Client: The site mixes exposed hydrophobic side chains with arginines and a glutamate, so a binder has to cover greasy surface while accommodating both charges. My target is a carboxypeptidase regulatory-like domain-containing protein from Blastopirellula, and my binder is a nanobody.

Target: MPKTNFTNRKPLCSAARSSLWVCGLLAFAGCGGSTYDVAPVKGQVTLDGEPIPQTSVMFLPDSGRPAVAITDEQGNYELAYTRDSRGAPPGIYRVEISTAALLSFPKPSDEKFPARYNTETELVYEVKDEINLIDFHLQKK

Starting nanobody: DVQLQASGGGSVQAGGSLRLSCVASQNIFSDASSGWYRQVPGSQRERVALIYFLFIRYAGSVEGRFTISRDNAKNSIYLQMNNLKPEDSAVYYCRATYDGDYWGQGTQVTVSS

Structure prediction before any mutation:
């Protein structure tokens, strides 16, 4: 990784991490503002080449809070982590993509996407500590 | 520290219905990723249903028969299980991921043919 510190608003948070078994002499500056350290994740969902609106995109970690989005009219999404945080923590995610389940009682026949993209997802992606542009070019078959 | 208490399990004949309840000790379900898992002896736990904000997911094997719901005023989530089948027999656990990862104790569901 390059030594240039281009991380957004973090230069004060990490400055004194190394060699800090010494008691009390260096206060760790807590990074204020966000409850969570997340990286932006944006992209587009297409199915057989067509952008699909009203599509649920869920990034599921092995443990911890998922990050979620619904695609807009152009099939674009931006993950939300909490009501106030956009993105996902860096890490490896299984991704589930399905017709948006805003209805109380979705039926299997309402699902536009094959099971390999949701209930039996084969999608695995890494979120890096940077802006992540991740498109999903999916196929019905 | 959050405590989850699951209840509502029991024995029922195939085709019957049960409703599971999970009560949290704190008001977390409006923000938590929450759901129901089940485990058959000798197998790993599998996700049955998940609710997170307005997103709802079901396992393919239960879709159309099970309904997850949330009542934030009662700090509760529910699983309505209709048209139960013998393969739905398992111990059911509720889970919530909020500021940590919390599991309820299991409640046994037994469906006889």
């Amino acid at each position: 990784m390059p030594k240039t510190n281009f991380t957004n608003r973090k230069p004060l948070c990490s400055a004194a991490r190394s060699s800090l078994w010494v008691c009390g002499l260096l206060a760790f500056a807590g990074c204020g503002g966000s409850t969570y350290d997340v990286a932006p994740v944006k992209g587009q969902v297409t199915l057989d080449g067509e952008p699909i609106p009203q599509t649920s995109v869920m990034f599921l970690p092995d443990s911890g809070r998922p990050a979620v989005a619904i695609t807009d009219e152009q099939g674009n999404y931006e993950l939300a982590y909490t009501r106030d945080s956009r993105g996902a923590p860096p890490g490896i995610y299984r991704v589930e993509i399905s017709t948006a389940a805003l209805l109380s009682f979705p039926k299997p026949s309402d699902e536009k996407f094959p099971a390999r993209y949701n209930t039996e997802t084969e999608l695995v992606y890494e979120v890096k500590d940077e802006i992540n542009l991740i498109d999903f070019h999916l196929q019905k078959k | 520290d959050v405590q989850l208490q699951a209840s509502g399990g029991g024995s029922v004949q195939a085709g019957g219905s049960l409703r599971l309840s999970c009560v949290a000790s704190q008001n977390i379900f409006s923000d938590a990723s929450s759901g129901w898992y089940r485990q058959v002896p000798g197998s790993q736990r599998e996700r049955v249903a998940l609710i997170y904000f307005l997103f709802i997911r079901y396992a393919g094997s239960v879709e159309g028969r099970f309904t997850i719901s949330r009542d934030n005023a009662k700090n509760s989530i529910y699983l309505q299980m209709n048209n139960l089948k013998p393969e739905d027999s398992a111990v059911y656990y509720c889970r919530a991921t909020y500021d940590g990862d919390y599991w309820g104790q299991g409640t046994q569901v037994t469906v006889s043919s």

Consultant: Every structure and effect here comes from a computed model of the interface, and none is measured. Numbering runs sequentially along each chain, without an antibody scheme. Each candidate is compared with the template, the best design so far.

Client: What does S30E+L50V+I56V do?

Consultant: It is predicted to bind far more weakly. In the template, CDR1 Ser30 makes a backbone hydrogen bond to target Arg83. In CDR2, Leu50 rests on target Met58 and Ile56 grazes target Ala101 and Leu103. Shorter valines may leave gaps, but the candidate has no reliable pose to show that.

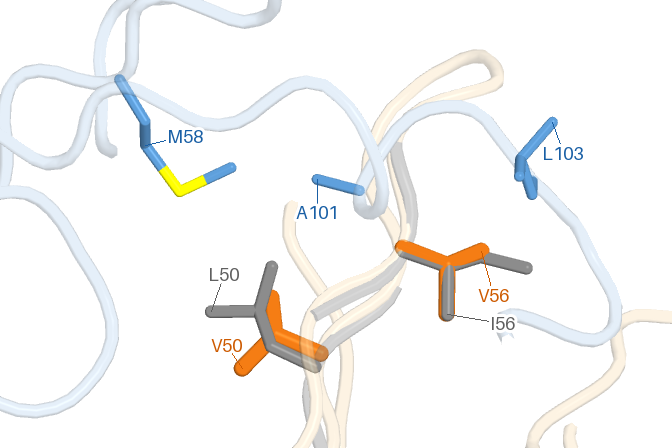
I56V and L50V near Met58, Ala101 and Leu103, with old side chains gray, new ones orange and target residues blue. The close-ups each come from a single predicted structure, whose polar contacts are dashed; the description keeps to bonds found in a majority of the models.

Client: How about D31E+L54A+R57I?

Consultant: Predicted binding is much weaker, with no convincing placement. The template's Asp31 pairs with target Arg83, and Leu54 only brushes the target. CDR2 Arg57 hydrogen-bonds to target Ser56 and Ser98, lies against Met58 and forms a salt bridge with Glu96. Isoleucine cannot supply those polar contacts, making it a plausible culprit.

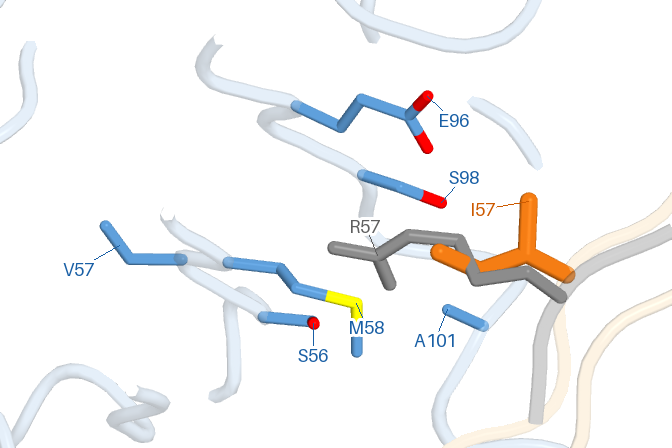
R57I beside target Ser56, Met58, Glu96 and Ser98.

Client: And S33A+T97E+D99E?

Consultant: Predicted binding is essentially unchanged, so the template stays. CDR3 Glu97 gains a salt bridge with target Arg65, where threonine simply packed, and Glu99 just reaches target Tyr36. However, Ala33 loosens serine's contact with target Pro66, and Ser30 loses its hydrogen bond. Gains and losses may cancel.

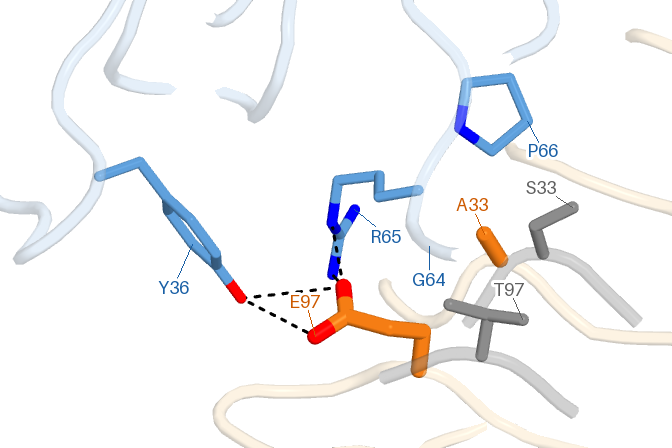
T97E and S33A with target Gly64, Arg65 and Pro66.

Client: What comes of D31N+L50E+F53Y?

Consultant: The set is predicted to diminish binding sharply, and no dependable pose emerges. Asn31 lacks the charge that paired with target Arg83, Glu50 puts a charge where leucine covered target Met58, and Tyr53 adds a hydroxyl to a ring that lay on target Thr82 and Arg83. Any could contribute.

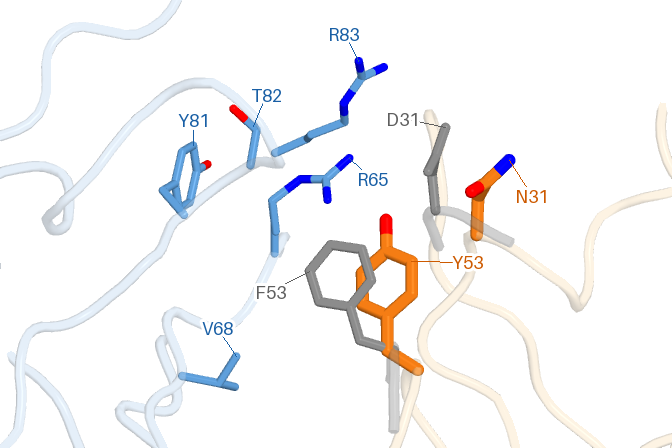
F53Y and D31N near target Arg65, Thr82 and Arg83.

Client: What about S30E+D31E+F53R?

Consultant: This candidate is predicted to bind more tightly and becomes the template. Glu31 forms salt bridges with both target Arg65 and Arg83, whereas the shorter aspartate paired only with Arg83. That reach may outweigh the apparent costs: Glu30 gives up the backbone hydrogen bond, and Arg53 trades phenylalanine's packing for a position near the like-charged target Arg65. No substitution can be credited alone.

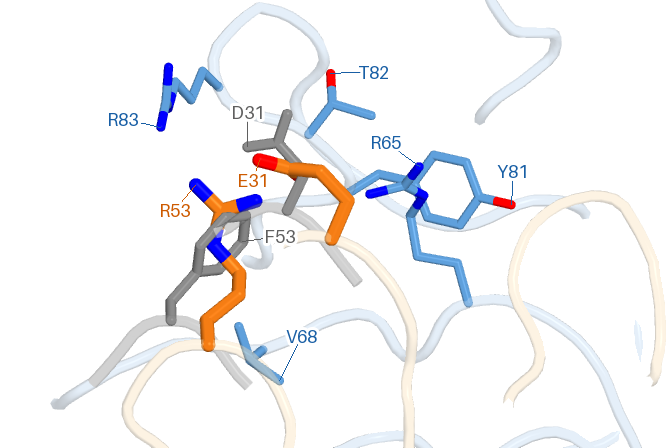
F53R and D31E with target Arg65, Tyr81, Thr82 and Arg83.

Client: Where does Y52H+I56V+T97I land?

Consultant: Predicted binding is weaker. CDR2 Tyr52 lies against target Arg65, Pro66 and Val68 and hydrogen-bonds to the backbone of target Tyr81; the smaller histidine keeps only Val68. The pose shifts, with Val56 gaining a backbone hydrogen bond to target Ala101 and Ile97 one to target Arg65. These apparently fail to make up for the tyrosine.

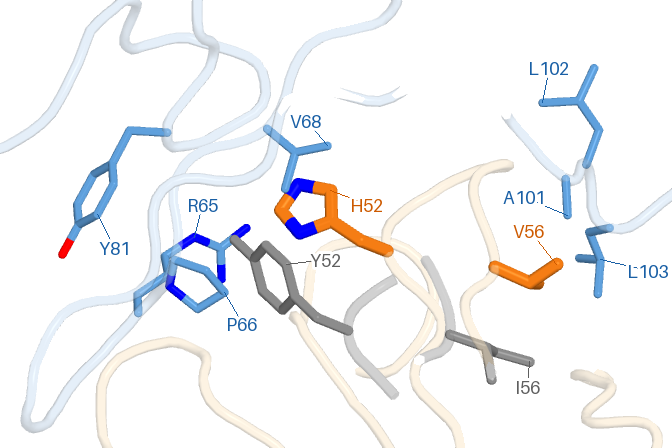
Y52H and I56V among target Pro66, Val68, Tyr81 and Ala101.

Client: What happens with L54S+F55Y+R57T?

Consultant: It is predicted to bind much more weakly, without a trustworthy pose. Leu54 has little contact to lose, but the template's Phe55 covers target Ser56, Met58, Val68, Ala69 and Ile70, a mostly nonpolar patch that may not suit a hydroxyl. Thr57 is also too short and uncharged to reproduce the salt bridge with target Glu96.

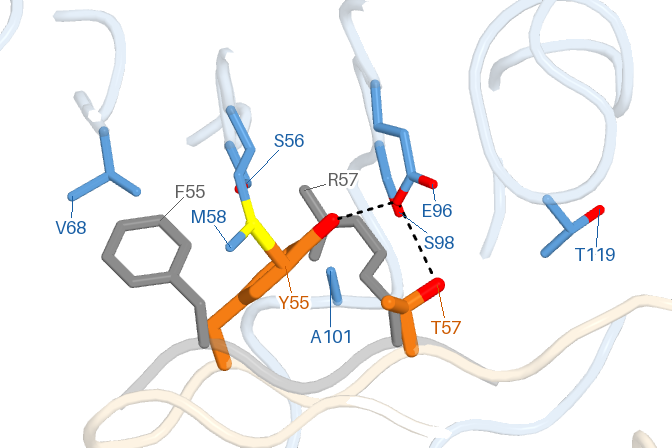
F55Y and R57T near target Ser56, Met58, Val68 and Glu96.

Client: And F55S+I56Y+Y98H?

Consultant: Those are predicted to diminish binding greatly. Ser55 hydrogen-bonds to target Ser56 but abandons all of phenylalanine's packing. Tyr56 keeps isoleucine's contact with target Leu103 and adds Ser104 and a backbone bond to Ala101, while CDR3 His98, like the tyrosine, hardly touches the target. Uncovering the hydrophobic patch is the likeliest cost.

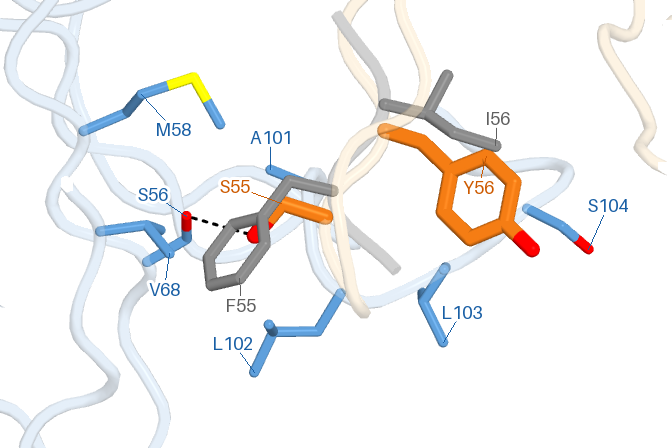
F55S and I56Y with target Ser56, Met58, Val68 and Leu103.

Client: How does S33A+R57K+T97S fare?

Consultant: Predicted binding is far weaker, and the placement is uncertain. The template's Ser33 touches target Pro66, and Thr97 hydrogen-bonds to the backbone of target Gly64. S33A appeared earlier in a neutral set, so suspicion leans toward Lys57. It keeps the charge but lacks arginine's flat guanidinium group, which can bond to several partners at once.

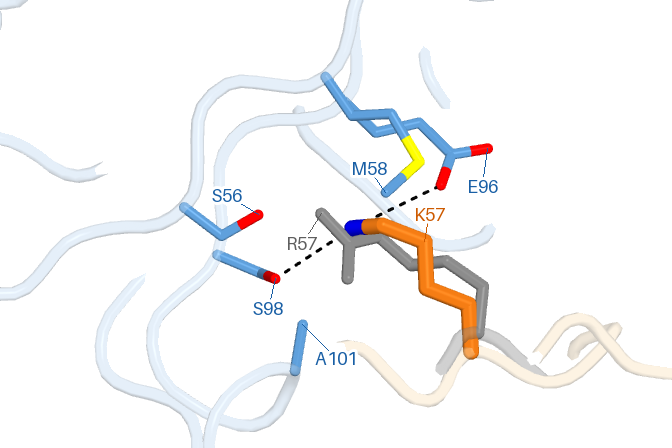
R57K beside target Ser56, Met58, Glu96 and Ser98.

Client: What of R53L+R57L+Y98L?

Consultant: That candidate is predicted to bind far more weakly and has no settled pose. Leu53 removes a like charge near target Arg65, and Leu98 replaces a ring with little contact. Leu57 might still cover target Met58, but it cannot pair with Glu96 or hydrogen-bond to the target's serines, which may be the larger effect.

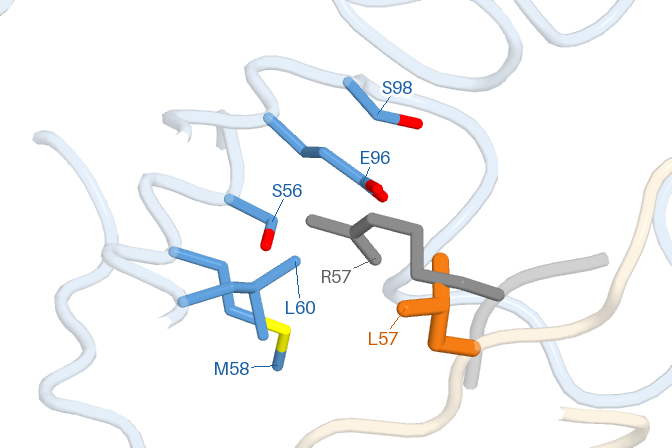
R57L near target Ser56, Met58, Glu96 and Ser98.

Client: And E31I+L54T+Y98H?

Consultant: Predicted binding is much weaker, again with no credible pose. Leu54 and Tyr98 only skim the target in the template, whereas Glu31 pairs with target Arg65 and Arg83. Losing that acid between two positive charges is the simplest explanation, though it isn't isolated.

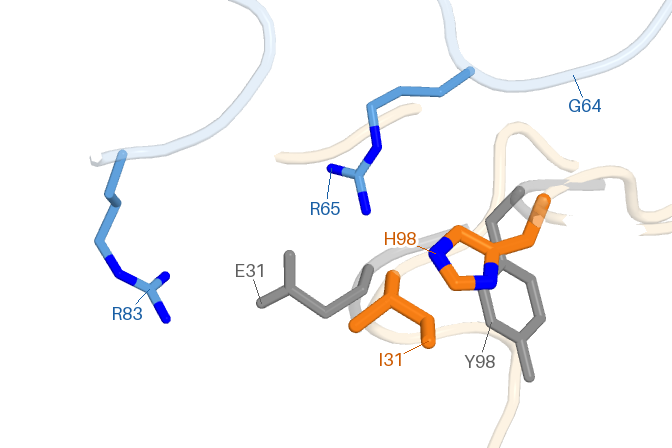
Y98H and E31I with target Gly64, Arg65 and Arg83.

Client: What does S33R+R57K+R95V give?

Consultant: It is predicted to diminish binding severely, leaving the pose unresolved. Arg33 brings bulk and positive charge where serine touched target Pro66, next to target Arg65. Val95 cannot make the CDR3 arginine's side-chain hydrogen bond to the backbone of target Asp62. Lys57 again disturbs the network around target Glu96.

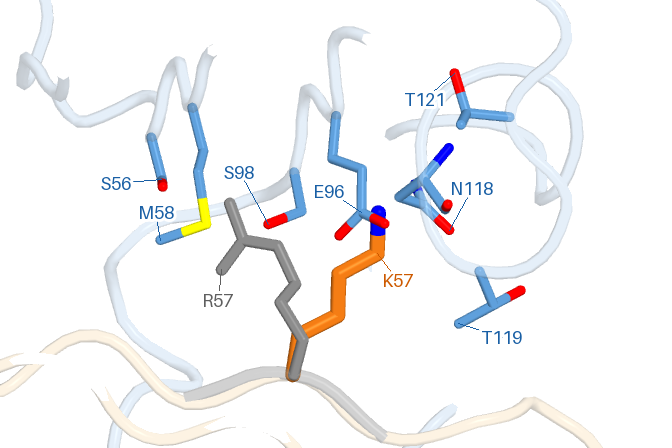
R57K laid onto the template's pose, near target Ser56, Met58, Glu96 and Ser98.

Client: How about T97S+Y98L?

Consultant: The pair is predicted to boost binding and is carried forward. Ser97 retains threonine's hydrogen bond to the backbone of target Gly64. Leu98 packs against target Arg65, which tyrosine only grazed, plausibly using the arginine's nonpolar stem. Binder Leu54 also settles onto target Leu103. Both substitutions appeared in earlier losing candidates, which strengthens the suspicion that replacing Arg57 hurt there.

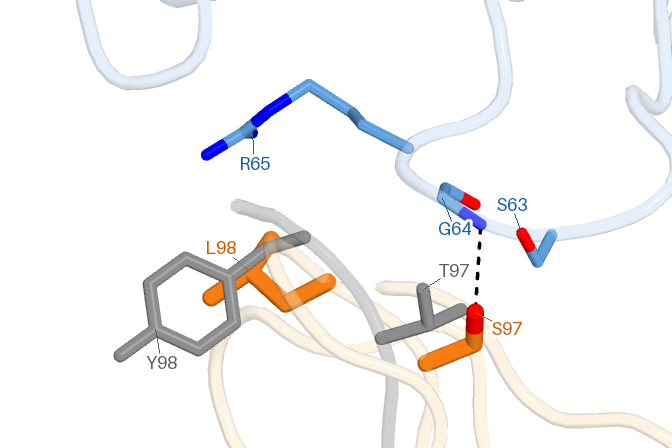
T97S and Y98L with target Ser63, Gly64 and Arg65.

Client: What about L54R+F55Y+L98F?

Consultant: It is predicted to bind much more weakly. Arg54 loses leucine's packing on target Leu103 and barely reaches Ile70 and Ala101. Tyr55 keeps phenylalanine's contacts and adds target Leu102, while Phe98 still lies on target Arg65. The contacts don't fully explain so large a drop, though a charge and a hydroxyl may be costly on this hydrophobic surface.

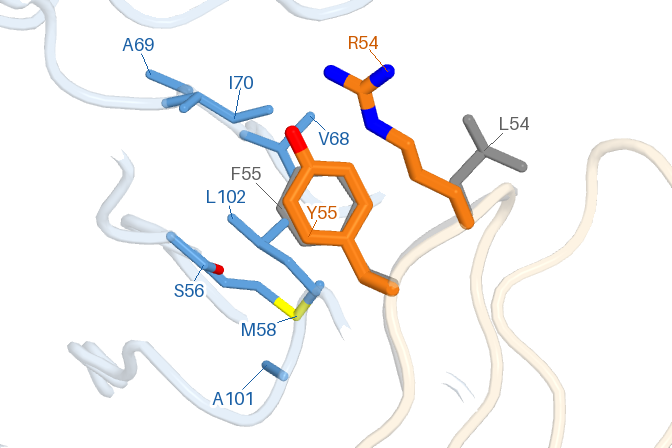
F55Y and L54R among target Met58, Val68, Ile70 and Leu102.

Client: And S34A+L54I+F55I?

Consultant: Predicted binding is stronger, making this the template. The pose shifts: Ile54 moves from target Leu103 onto Ile70 and Leu102, while Ile55 gives up Ile70 but still covers target Ser56, Met58 and Val68. Binder Ile56 gains a backbone hydrogen bond to target Ala101, and framework Glu63 meets target Pro106. Position 34 makes no steady contact either way. The isoleucines may share the patch better, even though Glu31 loses its salt bridge with target Arg65 and Tyr52 also lets go of that residue.

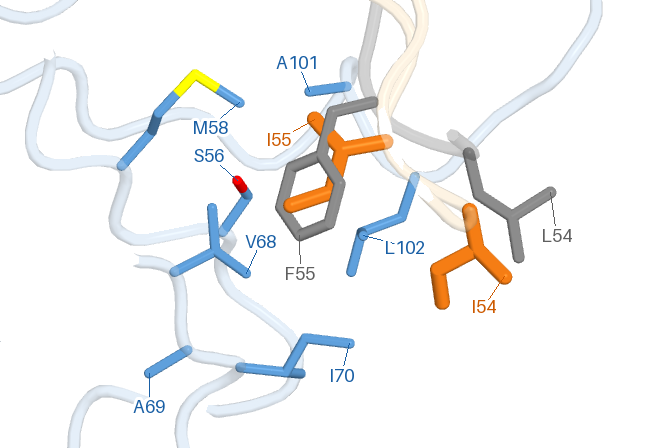
F55I and L54I among target Met58, Val68, Ile70 and Leu102.

Client: What does Y52F+Y58G+G100L do?

Consultant: It is predicted to bind far more weakly. Phe52 still packs on target Pro66 and Val68 but, lacking the hydroxyl, loses the bond to the backbone of target Tyr81. Gly58 gives up tyrosine's packing on target Pro106, and Leu100 finds no steady contact where glycine skimmed target Ser63 and Gly64. Binder Ile56 also loses its backbone bond, so the damage may be shared.

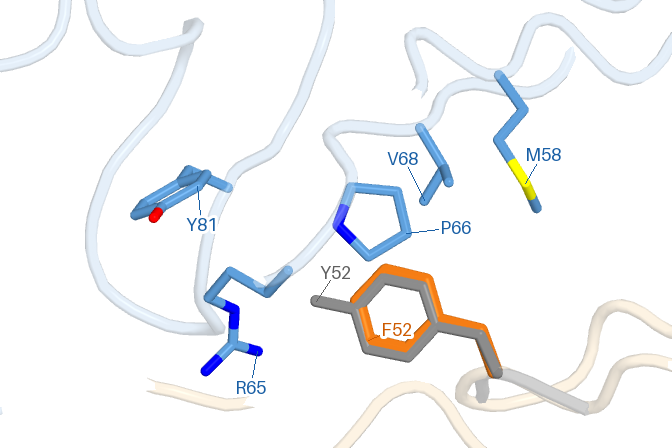
Y52F with target Arg65, Pro66, Val68 and Tyr81.

Client: Which design comes out best overall?

Consultant: The one carrying S30E+D31E+S34A+F53R+L54I+F55I+T97S+Y98L. It has a confidently modelled interface and is predicted to bind far more tightly than the start.

Final nanobody: DVQLQASGGGSVQAGGSLRLSCVASQNIFEEASAGWYRQVPGSQRERVALIYRIIIRYAGSVEGRFTISRDNAKNSIYLQMNNLKPEDSAVYYCRASLDGDYWGQGTQVTVSS

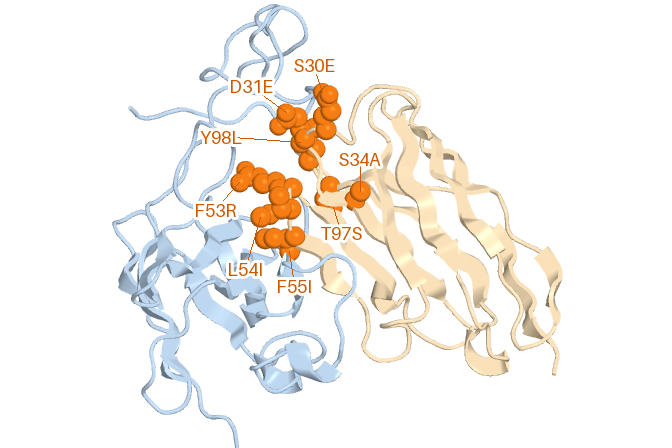
The whole final complex, with the target pale blue, the binder pale orange and side chains that differ from the start as orange spheres.

Client: So what does this target want from a binder?

Consultant: The predictions favor an interface carried by CDR2, although the substitutions came in groups and individual roles are inferred. They favor arginine at binder position 57, joining framework Arg47 in pairing with target Glu96, and tyrosine at 52, whose hydroxyl can reach the backbone of target Tyr81. Nonpolar side chains suit binder positions 50, 54 and 55 over target Met58, Val68, Ile70 and Leu102, with Tyr58 covering target Pro106.

Along the target loop from Asp62 to Arg65, they favor binder Arg95, a small polar residue at 97 and leucine at 98. An acid at binder position 31 suits the target's arginines, though its salt bridges do not persist in the final pose.

The changes to avoid are replacing binder Arg57, even with lysine, replacing Tyr52 with histidine or phenylalanine, removing the acid at 31, and putting charged or hydroxyl-bearing side chains at 50, 54 or 55. Every candidate containing one of these is predicted to bind more weakly.